# Interface edits in a nanobody designed against YaaA

The target was the S4 domain-containing protein YaaA from Bacillota.

Target sequence: MNEVKISTEFIKLDSFLKWCGAASLGSEAKIYILDEMVKVNGEICTQRGKKIRQGDVVEFNGEKYKVI

Starting nanobody, numbered sequentially rather than by an antibody scheme: QVQLVESGGGLVQAGGSLRLSCAASGSTFSGNPTGWYRQAPGKQRELVATIFSRGRLDYADSVKGRFTISRDNAKNTVYLQMNSLKPEDTAVYYCRHWVRRGGRTESYWGQGTQVTVSS

Folding the sequences together gives this model.
Amino acid sequence: MNEVKISTEFIKLDSFLKWCGAASLGSEAKIYILDEMVKVNGEICTQRGKKIRQGDVVEFNGEKYKVI
Amino acid sequence: QVQLVESGGGLVQAGGSLRLSCAASGSTFSGNPTGWYRQAPGKQRELVATIFSRGRLDYADSVKGRFTISRDNAKNTVYLQMNSLKPEDTAVYYCRHWVRRGGRTESYWGQGTQVTVSS
């Protein structure tokens, strides 16, 4: 479980993947999200603008990222 | 072992066209996303065209309307048709293929093909 701190109230899912290092660029995050490679709180999420907040768990490529 | 081989690059005058090919072995393009990237000297590699696993297409604004990505599943090949080429399209073009293996997503790059657009 990787813990990732955010300093804002929320961060959009595509921005979060870039912030935590799962995606190198925002355009790659788009691919991962729209191709159903990303889960939020255990469920596949295809919404690039999904608001991610402290307490959420994002999963990509076998890694889980807990937002703190 | 997945291998990707790009071809079709070259020197072309502005306004011209080129068709790039990316042939794969060790994996199939069908059912997996593929992207074309380009990198000009001194610049970051940028994604210019995507074909998603289910066939949806997406393009960078700078190439929209001029470039077309397509896939031929029988030949296991992805293409980039580049029309109305501009000097600013000069770059090394790379294909990148994503594949799921054992619950993880892996990606592979080709070696690249040079496209040079003269004014």

Every structure and effect reported here came from computational prediction, and none was measured.

## R54K

Computed binding was essentially unchanged by R54K in the binder's CDR2. The arginine had no consistent partner on the target, whereas the lysine formed a salt bridge with target E36. That pairing may have gained little over leaving both charges in water. The starting design remained the parent sequence.

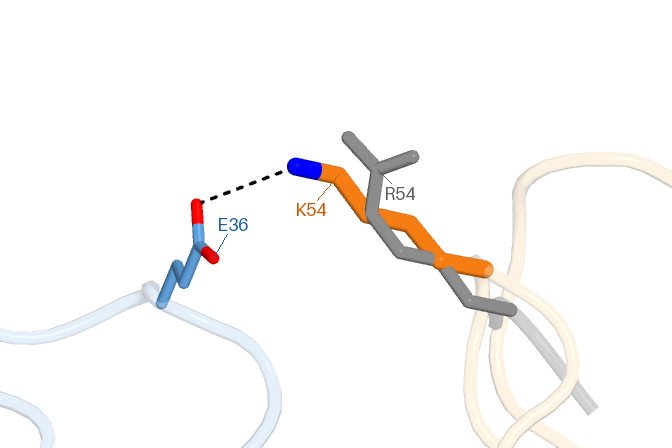
The R54K edit and target E36, with the old side chain in gray, the new one in orange and the target in blue. Each close-up shows one of several predicted models, with close polar atoms joined by dashes; the text follows the consensus of the predictions, so the two can differ.

## W98M and R104I

With the CDR3 edits W98M and R104I, computed binding went down. Binder W98 had rested against target I31 and Y32, but methionine reached only I31. At binder position 104, a hydrogen bond to the backbone of target N61 gave way to packing against that residue. Either loss could have been responsible, and a new hydrogen bond from binder R96 to target Y32 did not compensate. Neither edit was kept.

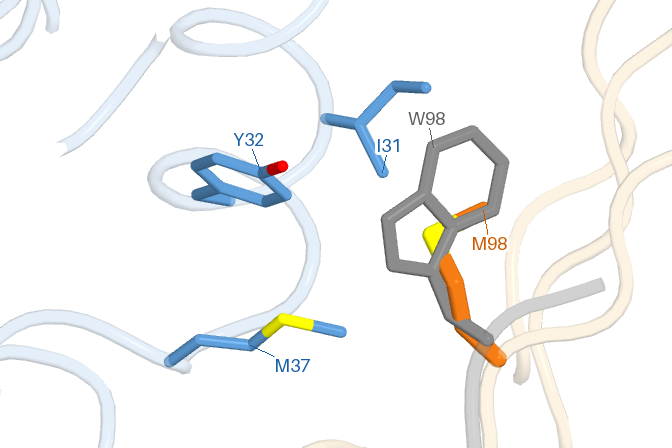
The W98M edit with target I31, Y32 and M37.

## R100M

Computed binding went up when R100M was introduced in CDR3. Methionine gave up the arginine's hydrogen bond to the backbone of target E36 but stayed against target M37. Elsewhere, binder F52 gained contact with target K30, and binder T105 with target F60. An uncharged side chain may have been easier to accommodate near the nonpolar M37, although the benefit could also have been indirect. This variant became the parent sequence.

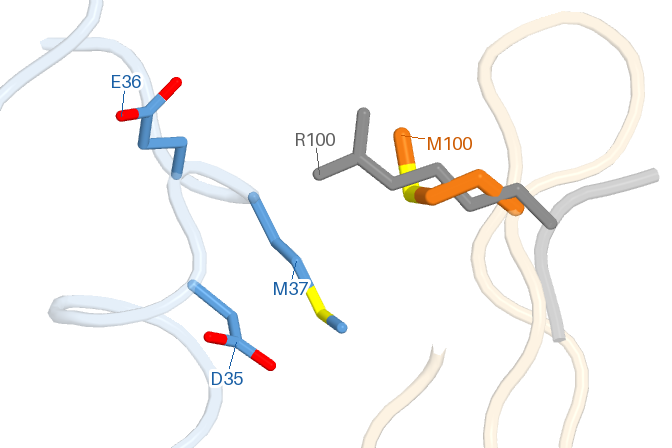
The R100M edit with target D35, E36 and M37.

## F52Y

The CDR2 edit F52Y left computed binding about where it was. Tyrosine covered target I31, L34 and D35 as phenylalanine had, but lost the contact with target K30. Its added hydroxyl found no hydrogen-bond partner on the target, so the two rings probably did much the same job. The parent sequence kept F52.

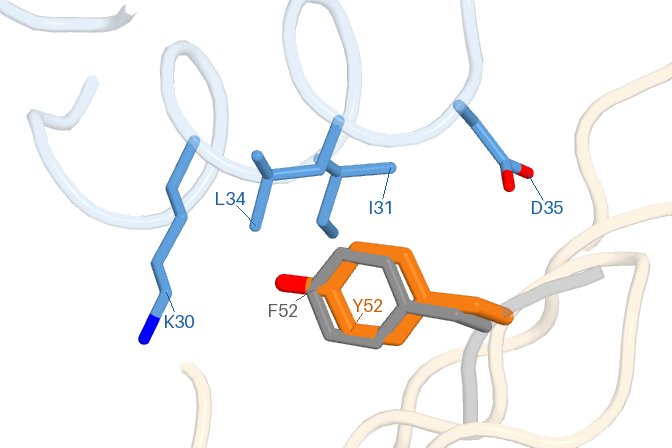
The F52Y edit with target K30, I31, L34 and D35.

## P33S and S53K

Combining P33S in CDR1 with S53K in CDR2 sent computed binding sharply down. Binder P33 had lain against target I31, D35 and M37, whereas serine offered only a hydrogen bond to D35. Binder K53 preserved the main-chain hydrogen bond to target D35, but replaced the serine's side-chain bond with packing and a bond to the aspartate's backbone.

Binder Y37 also lost its hydrogen bond to target E28. New packing between binder R104 and target N61 did not offset these changes, nor did the separation of binder R56 from the like-charged target K30. Lost nonpolar contact and an altered hold on D35 were both plausible causes, and both edits were discarded.

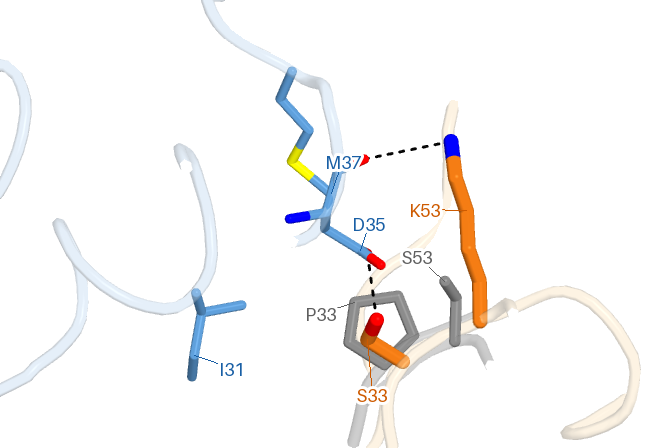
The P33S and S53K edits with target I31, D35 and M37.

## P33L

With P33L alone, computed binding went up. Leucine retained the proline's contacts with target I31 and D35, though not M37. Binder R104 gained a salt bridge with target E63, and binder R56 no longer sat near the positive charge of target K30. Meanwhile, binder F52 lost contact with K30, and binder M100 with target M37.

Leucine may have preserved the nonpolar cover over target I31 while allowing the loops to settle into a better arrangement of charges. The edit joined R100M in the parent sequence.

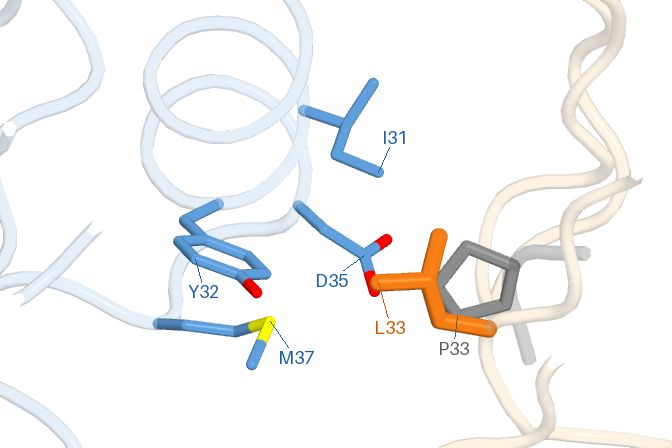
The P33L edit with target I31, Y32, D35 and M37.

## T50I and S53Y

Computed binding went down steeply for the CDR2 pair T50I and S53Y. In the parent sequence, binder T50 touched target I31, and binder S53 held target D35 through both backbone and side chain. The variant could not be placed reliably on the target, so its contacts were unknown. Both edits added bulk where small residues had fitted, which suggested crowding. The pair was not carried forward.

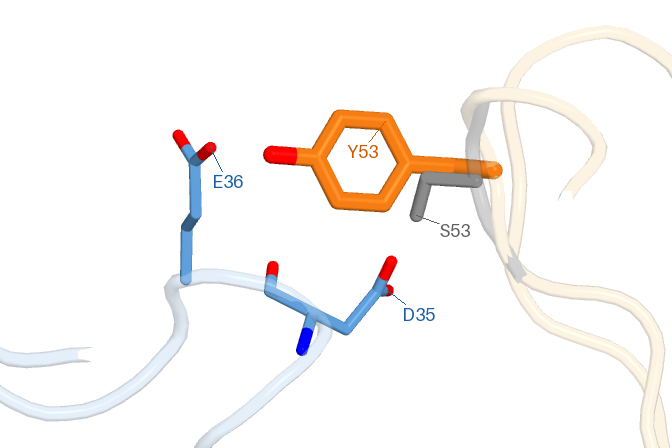
The S53Y edit with target D35 and E36, shown with the variant superimposed on the pose of the parent sequence.

## L33Y and R96N

The variant carrying L33Y in CDR1 and R96N in CDR3 took computed binding far down. Binder L33 had contacted target I31 and D35, and binder R96 had formed a salt bridge with target E28. No dependable binding geometry emerged after the edits. Asparagine could not supply the arginine's charge, and tyrosine may have been too large for the leucine's site, but the two effects could not be separated. The parent sequence was retained.

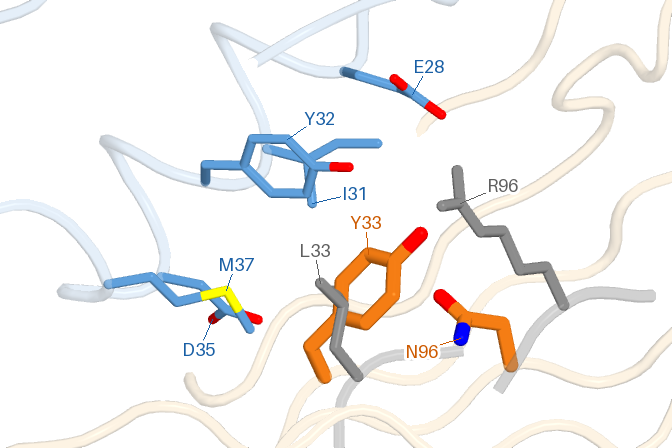
The L33Y and R96N edits with target E28, I31, Y32, D35 and M37.

## R54K in the P33L/R100M background

When R54K was applied to the updated parent sequence, computed binding held level. The arginine only grazed target D35, and the lysine again paired with target E36. In both backgrounds, therefore, an added salt bridge brought no clear predicted benefit, and the edit was left out.

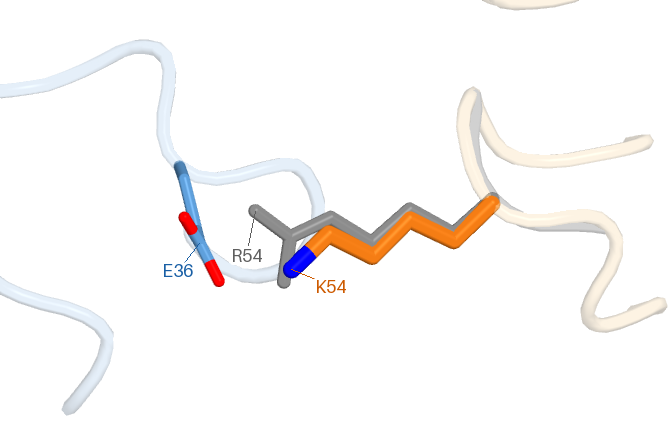
The R54K edit with target E36.

## L33N

On its own, L33N drove computed binding down by a wide margin. Leucine had packed against target I31 and D35, while the asparagine variant had no well-defined position on the target. The two side chains are similar in size, so polarity was the likelier cause: an amide is costly to strip of water, and target I31 has no side-chain group to bond with it. Leucine stayed in the parent sequence.

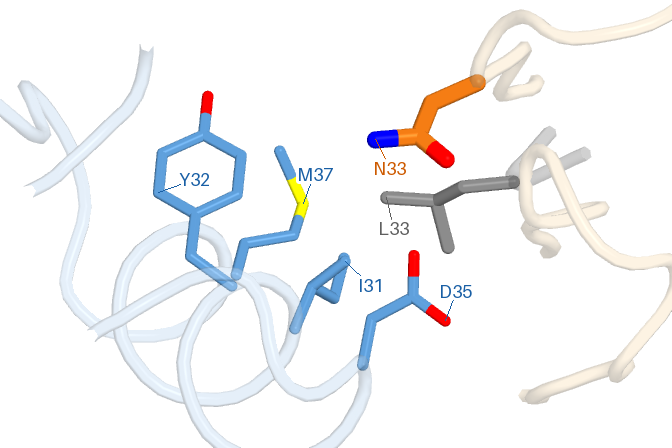
The L33N edit with target I31, Y32, D35 and M37.

## S53Y and G103H

Computed binding went down markedly with S53Y in CDR2 and G103H in CDR3. Binder Y53 kept the backbone hydrogen bond to target D35 and leaned against that residue, but the serine's side-chain bond was gone. Binder G103 had only brushed target G62, whereas H103 formed a hydrogen bond with it between the two backbones.

Every variant that replaced binder S53 fared much worse, consistent with a small hydroxyl donor suiting the carboxylate of target D35. Each also carried a second edit, however, so the serine's role remained an inference. Neither edit was adopted.

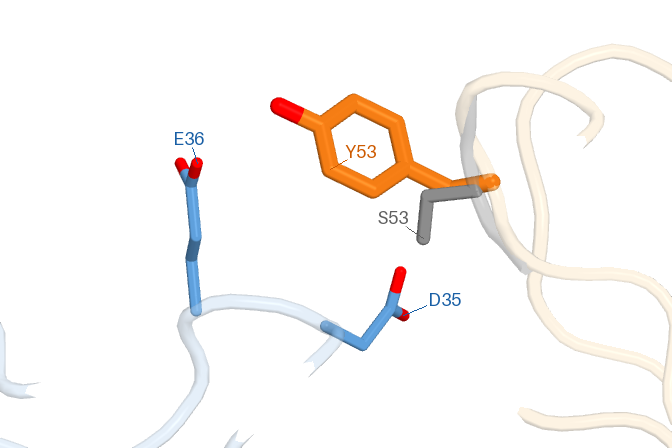
The S53Y edit with target D35 and E36.

## L33E and F52Y

Together, L33E and F52Y brought computed binding a long way down. Binder L33 and F52 had shared target I31 and D35, with F52 also reaching target L34, but the variant's placement was too uncertain to assign contacts. F52Y alone had been neutral in an earlier background, which pointed toward the glutamate. Its charge would probably have been unfavorable beside both the nonpolar I31 and the acidic D35. The variant was set aside.

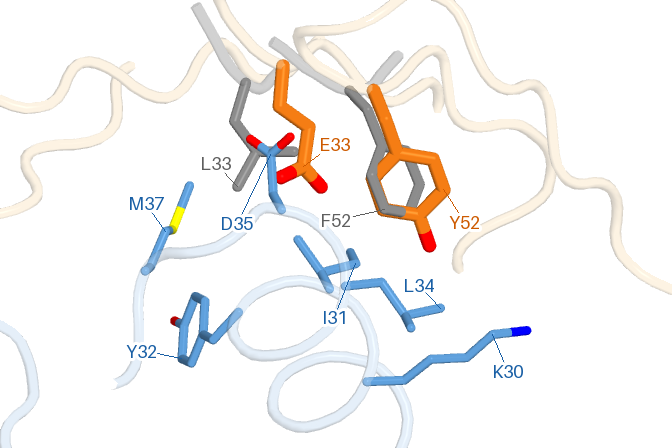
The F52Y and L33E edits with target K30, I31, Y32, L34, D35 and M37.

## R54N

R54N made no appreciable difference to computed binding. Asparagine, like arginine, made only glancing contact with target D35. Since arginine, lysine and a shorter neutral residue performed alike, binder position 54 appeared to contribute little. The parent sequence kept its arginine.

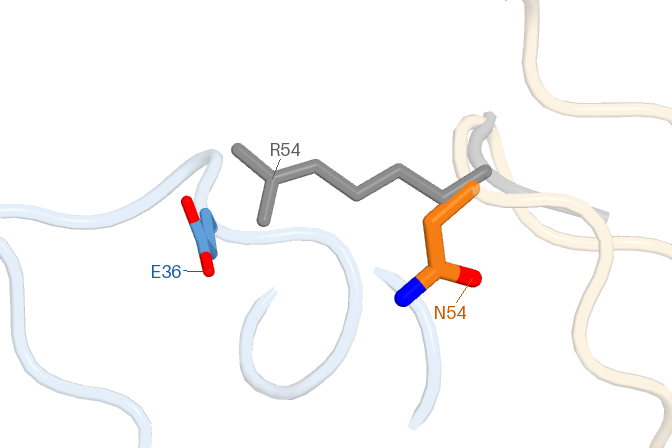
The R54N edit with target E36.

## L33N and D58N

Computed binding went down heavily when L33N was paired with D58N in CDR2. The nanobody was modelled in a different orientation. Binder residue 33 left target I31 and D35 for a marginal contact with target N61, and binder residue 58 exchanged its salt bridge with target K30 for packing against target Y32. Because L33N had already caused a large loss alone, this variant did not establish the value of the salt bridge. Both edits were dropped.

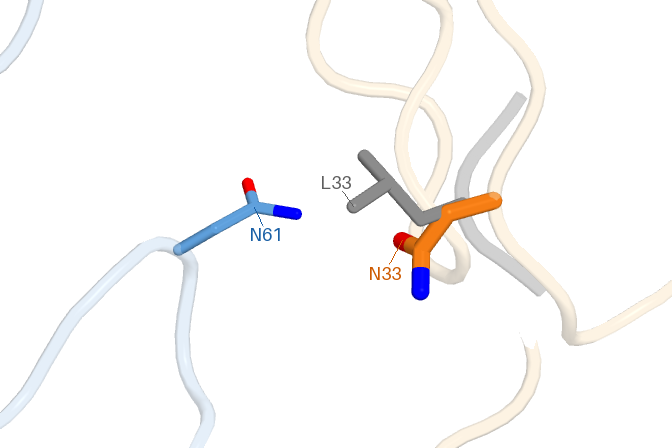
The L33N edit with target N61, shown with the earlier binder superimposed on the new pose.

## W98M

As a single edit, W98M moved computed binding down. Tryptophan had spanned target I31 and Y32, and this time methionine retained only Y32. New hydrogen bonds, from binder R96 to target Y32 and between the backbones of binder G103 and target G62, did not make up the difference. In neither variant did methionine cover both I31 and Y32, suggesting that the broad indole ring suited this patch better than a narrow, flexible chain. W98 was retained.

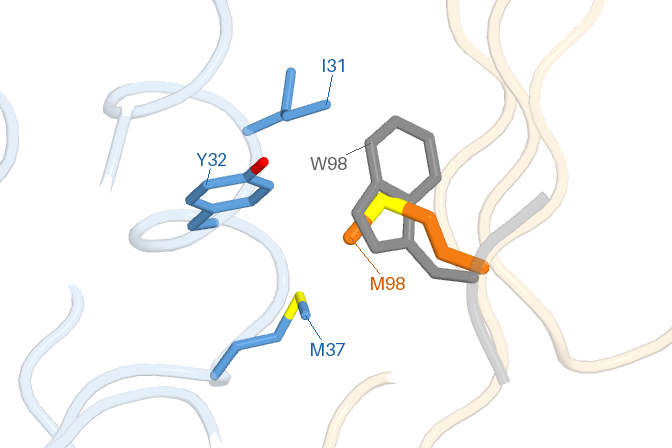
The W98M edit with target I31, Y32 and M37.

## F52L and T105V

Computed binding went up with F52L in CDR2 and T105V in CDR3. Binder L52 remained against target L34 and D35 but no longer reached target I31. Binder V105 reproduced the threonine's packing with target M37 and its backbone hydrogen bond to target N61. Binder R56 gained contact with target L34, while binder L33 lost contact with target D35.

Valine has a methyl where threonine has a hydroxyl, which may have suited target M37, and the smaller leucine may have let CDR2 settle around target L34. Neither edit was tested alone, so the gain belonged to the pair, and both entered the parent sequence.

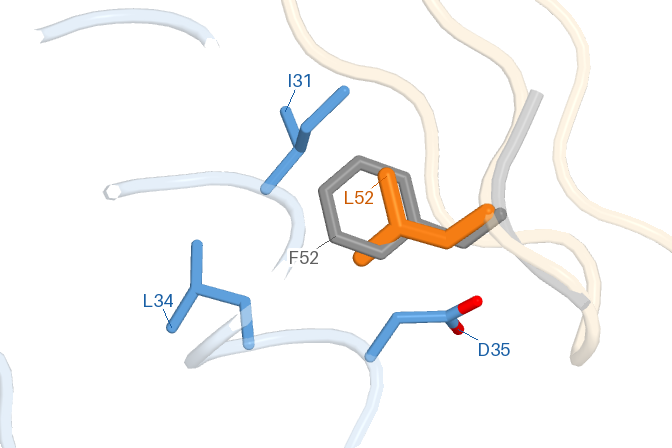
The F52L edit with target I31, L34 and D35.

## L52S

After L52S, computed binding went down. Serine lost the leucine's packing against target L34 and scarcely reached target D35. Binder L47 also lost contact with target I31, and binder R104 lost its hydrogen bond to the backbone of target N61. A backbone hydrogen bond between binder G103 and target G62, and packing of binder V105 against target F60, were not enough to compensate. Serine was probably too small and polar to cover this part of the target helix, and it was not kept.

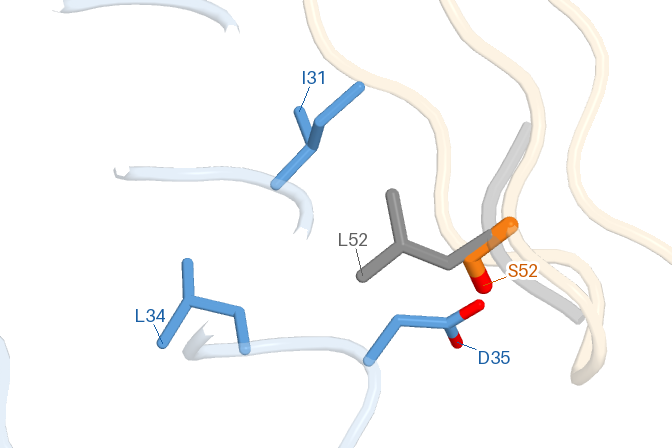
The L52S edit with target I31, L34 and D35.

## The design carrying P33L, F52L, R100M and T105V

The best design combined P33L, F52L, R100M and T105V. Its computed binding was far above that of the starting nanobody, and its interface was predicted with confidence.

Final sequence: QVQLVESGGGLVQAGGSLRLSCAASGSTFSGNLTGWYRQAPGKQRELVATILSRGRLDYADSVKGRFTISRDNAKNTVYLQMNSLKPEDTAVYYCRHWVMRGGRVESYWGQGTQVTVSS

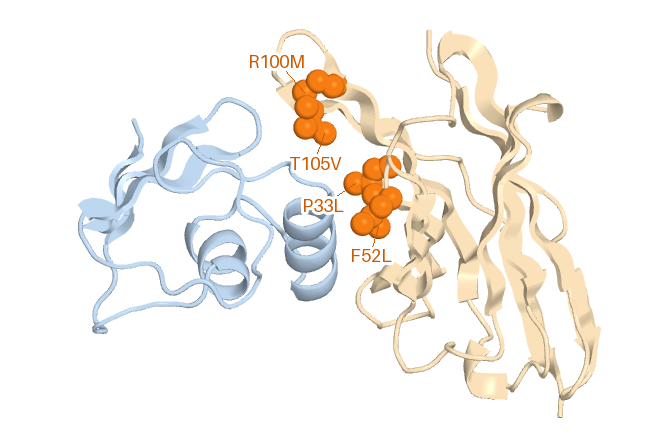
The whole final complex, with the target in pale blue, the binder in pale orange and the side chains that differ from the start as orange spheres.

## What the predictions favored against YaaA

The predictions favored nonpolar cover over I31, Y32 and L34 of the target helix. Binder position 33 did best with leucine, and position 98 did better with tryptophan than with methionine. Position 52 accepted leucine or an aromatic ring, while binder L47 and T50 added packing against target I31. In CDR3, methionine was preferred to arginine at position 100, although it made no direct contact in the final complex. Valine at 105, against target M37, was favored as part of a pair of edits.

Polar contacts surrounded this patch. Binder S53 hydrogen-bonded to target D35, binder Y37 and R96 engaged target E28, binder D58 paired with target K30, and binder R104 reached target N61 and E63. The predictions supported keeping these residues, especially the small serine at 53, though none was edited in isolation. Binder position 54 was indifferent to the edits tried, even though its arginine paired with target E36 in the final complex.

The clearest changes to avoid were asparagine at binder position 33, serine at 52 and methionine at 98. Paired edits also argued, less directly, against other polar or charged residues at 33 and bulky ones at 53. Overall, computed binding was best when the nonpolar patch stayed covered, and extra hydrogen bonds nearby did not make up for lost packing.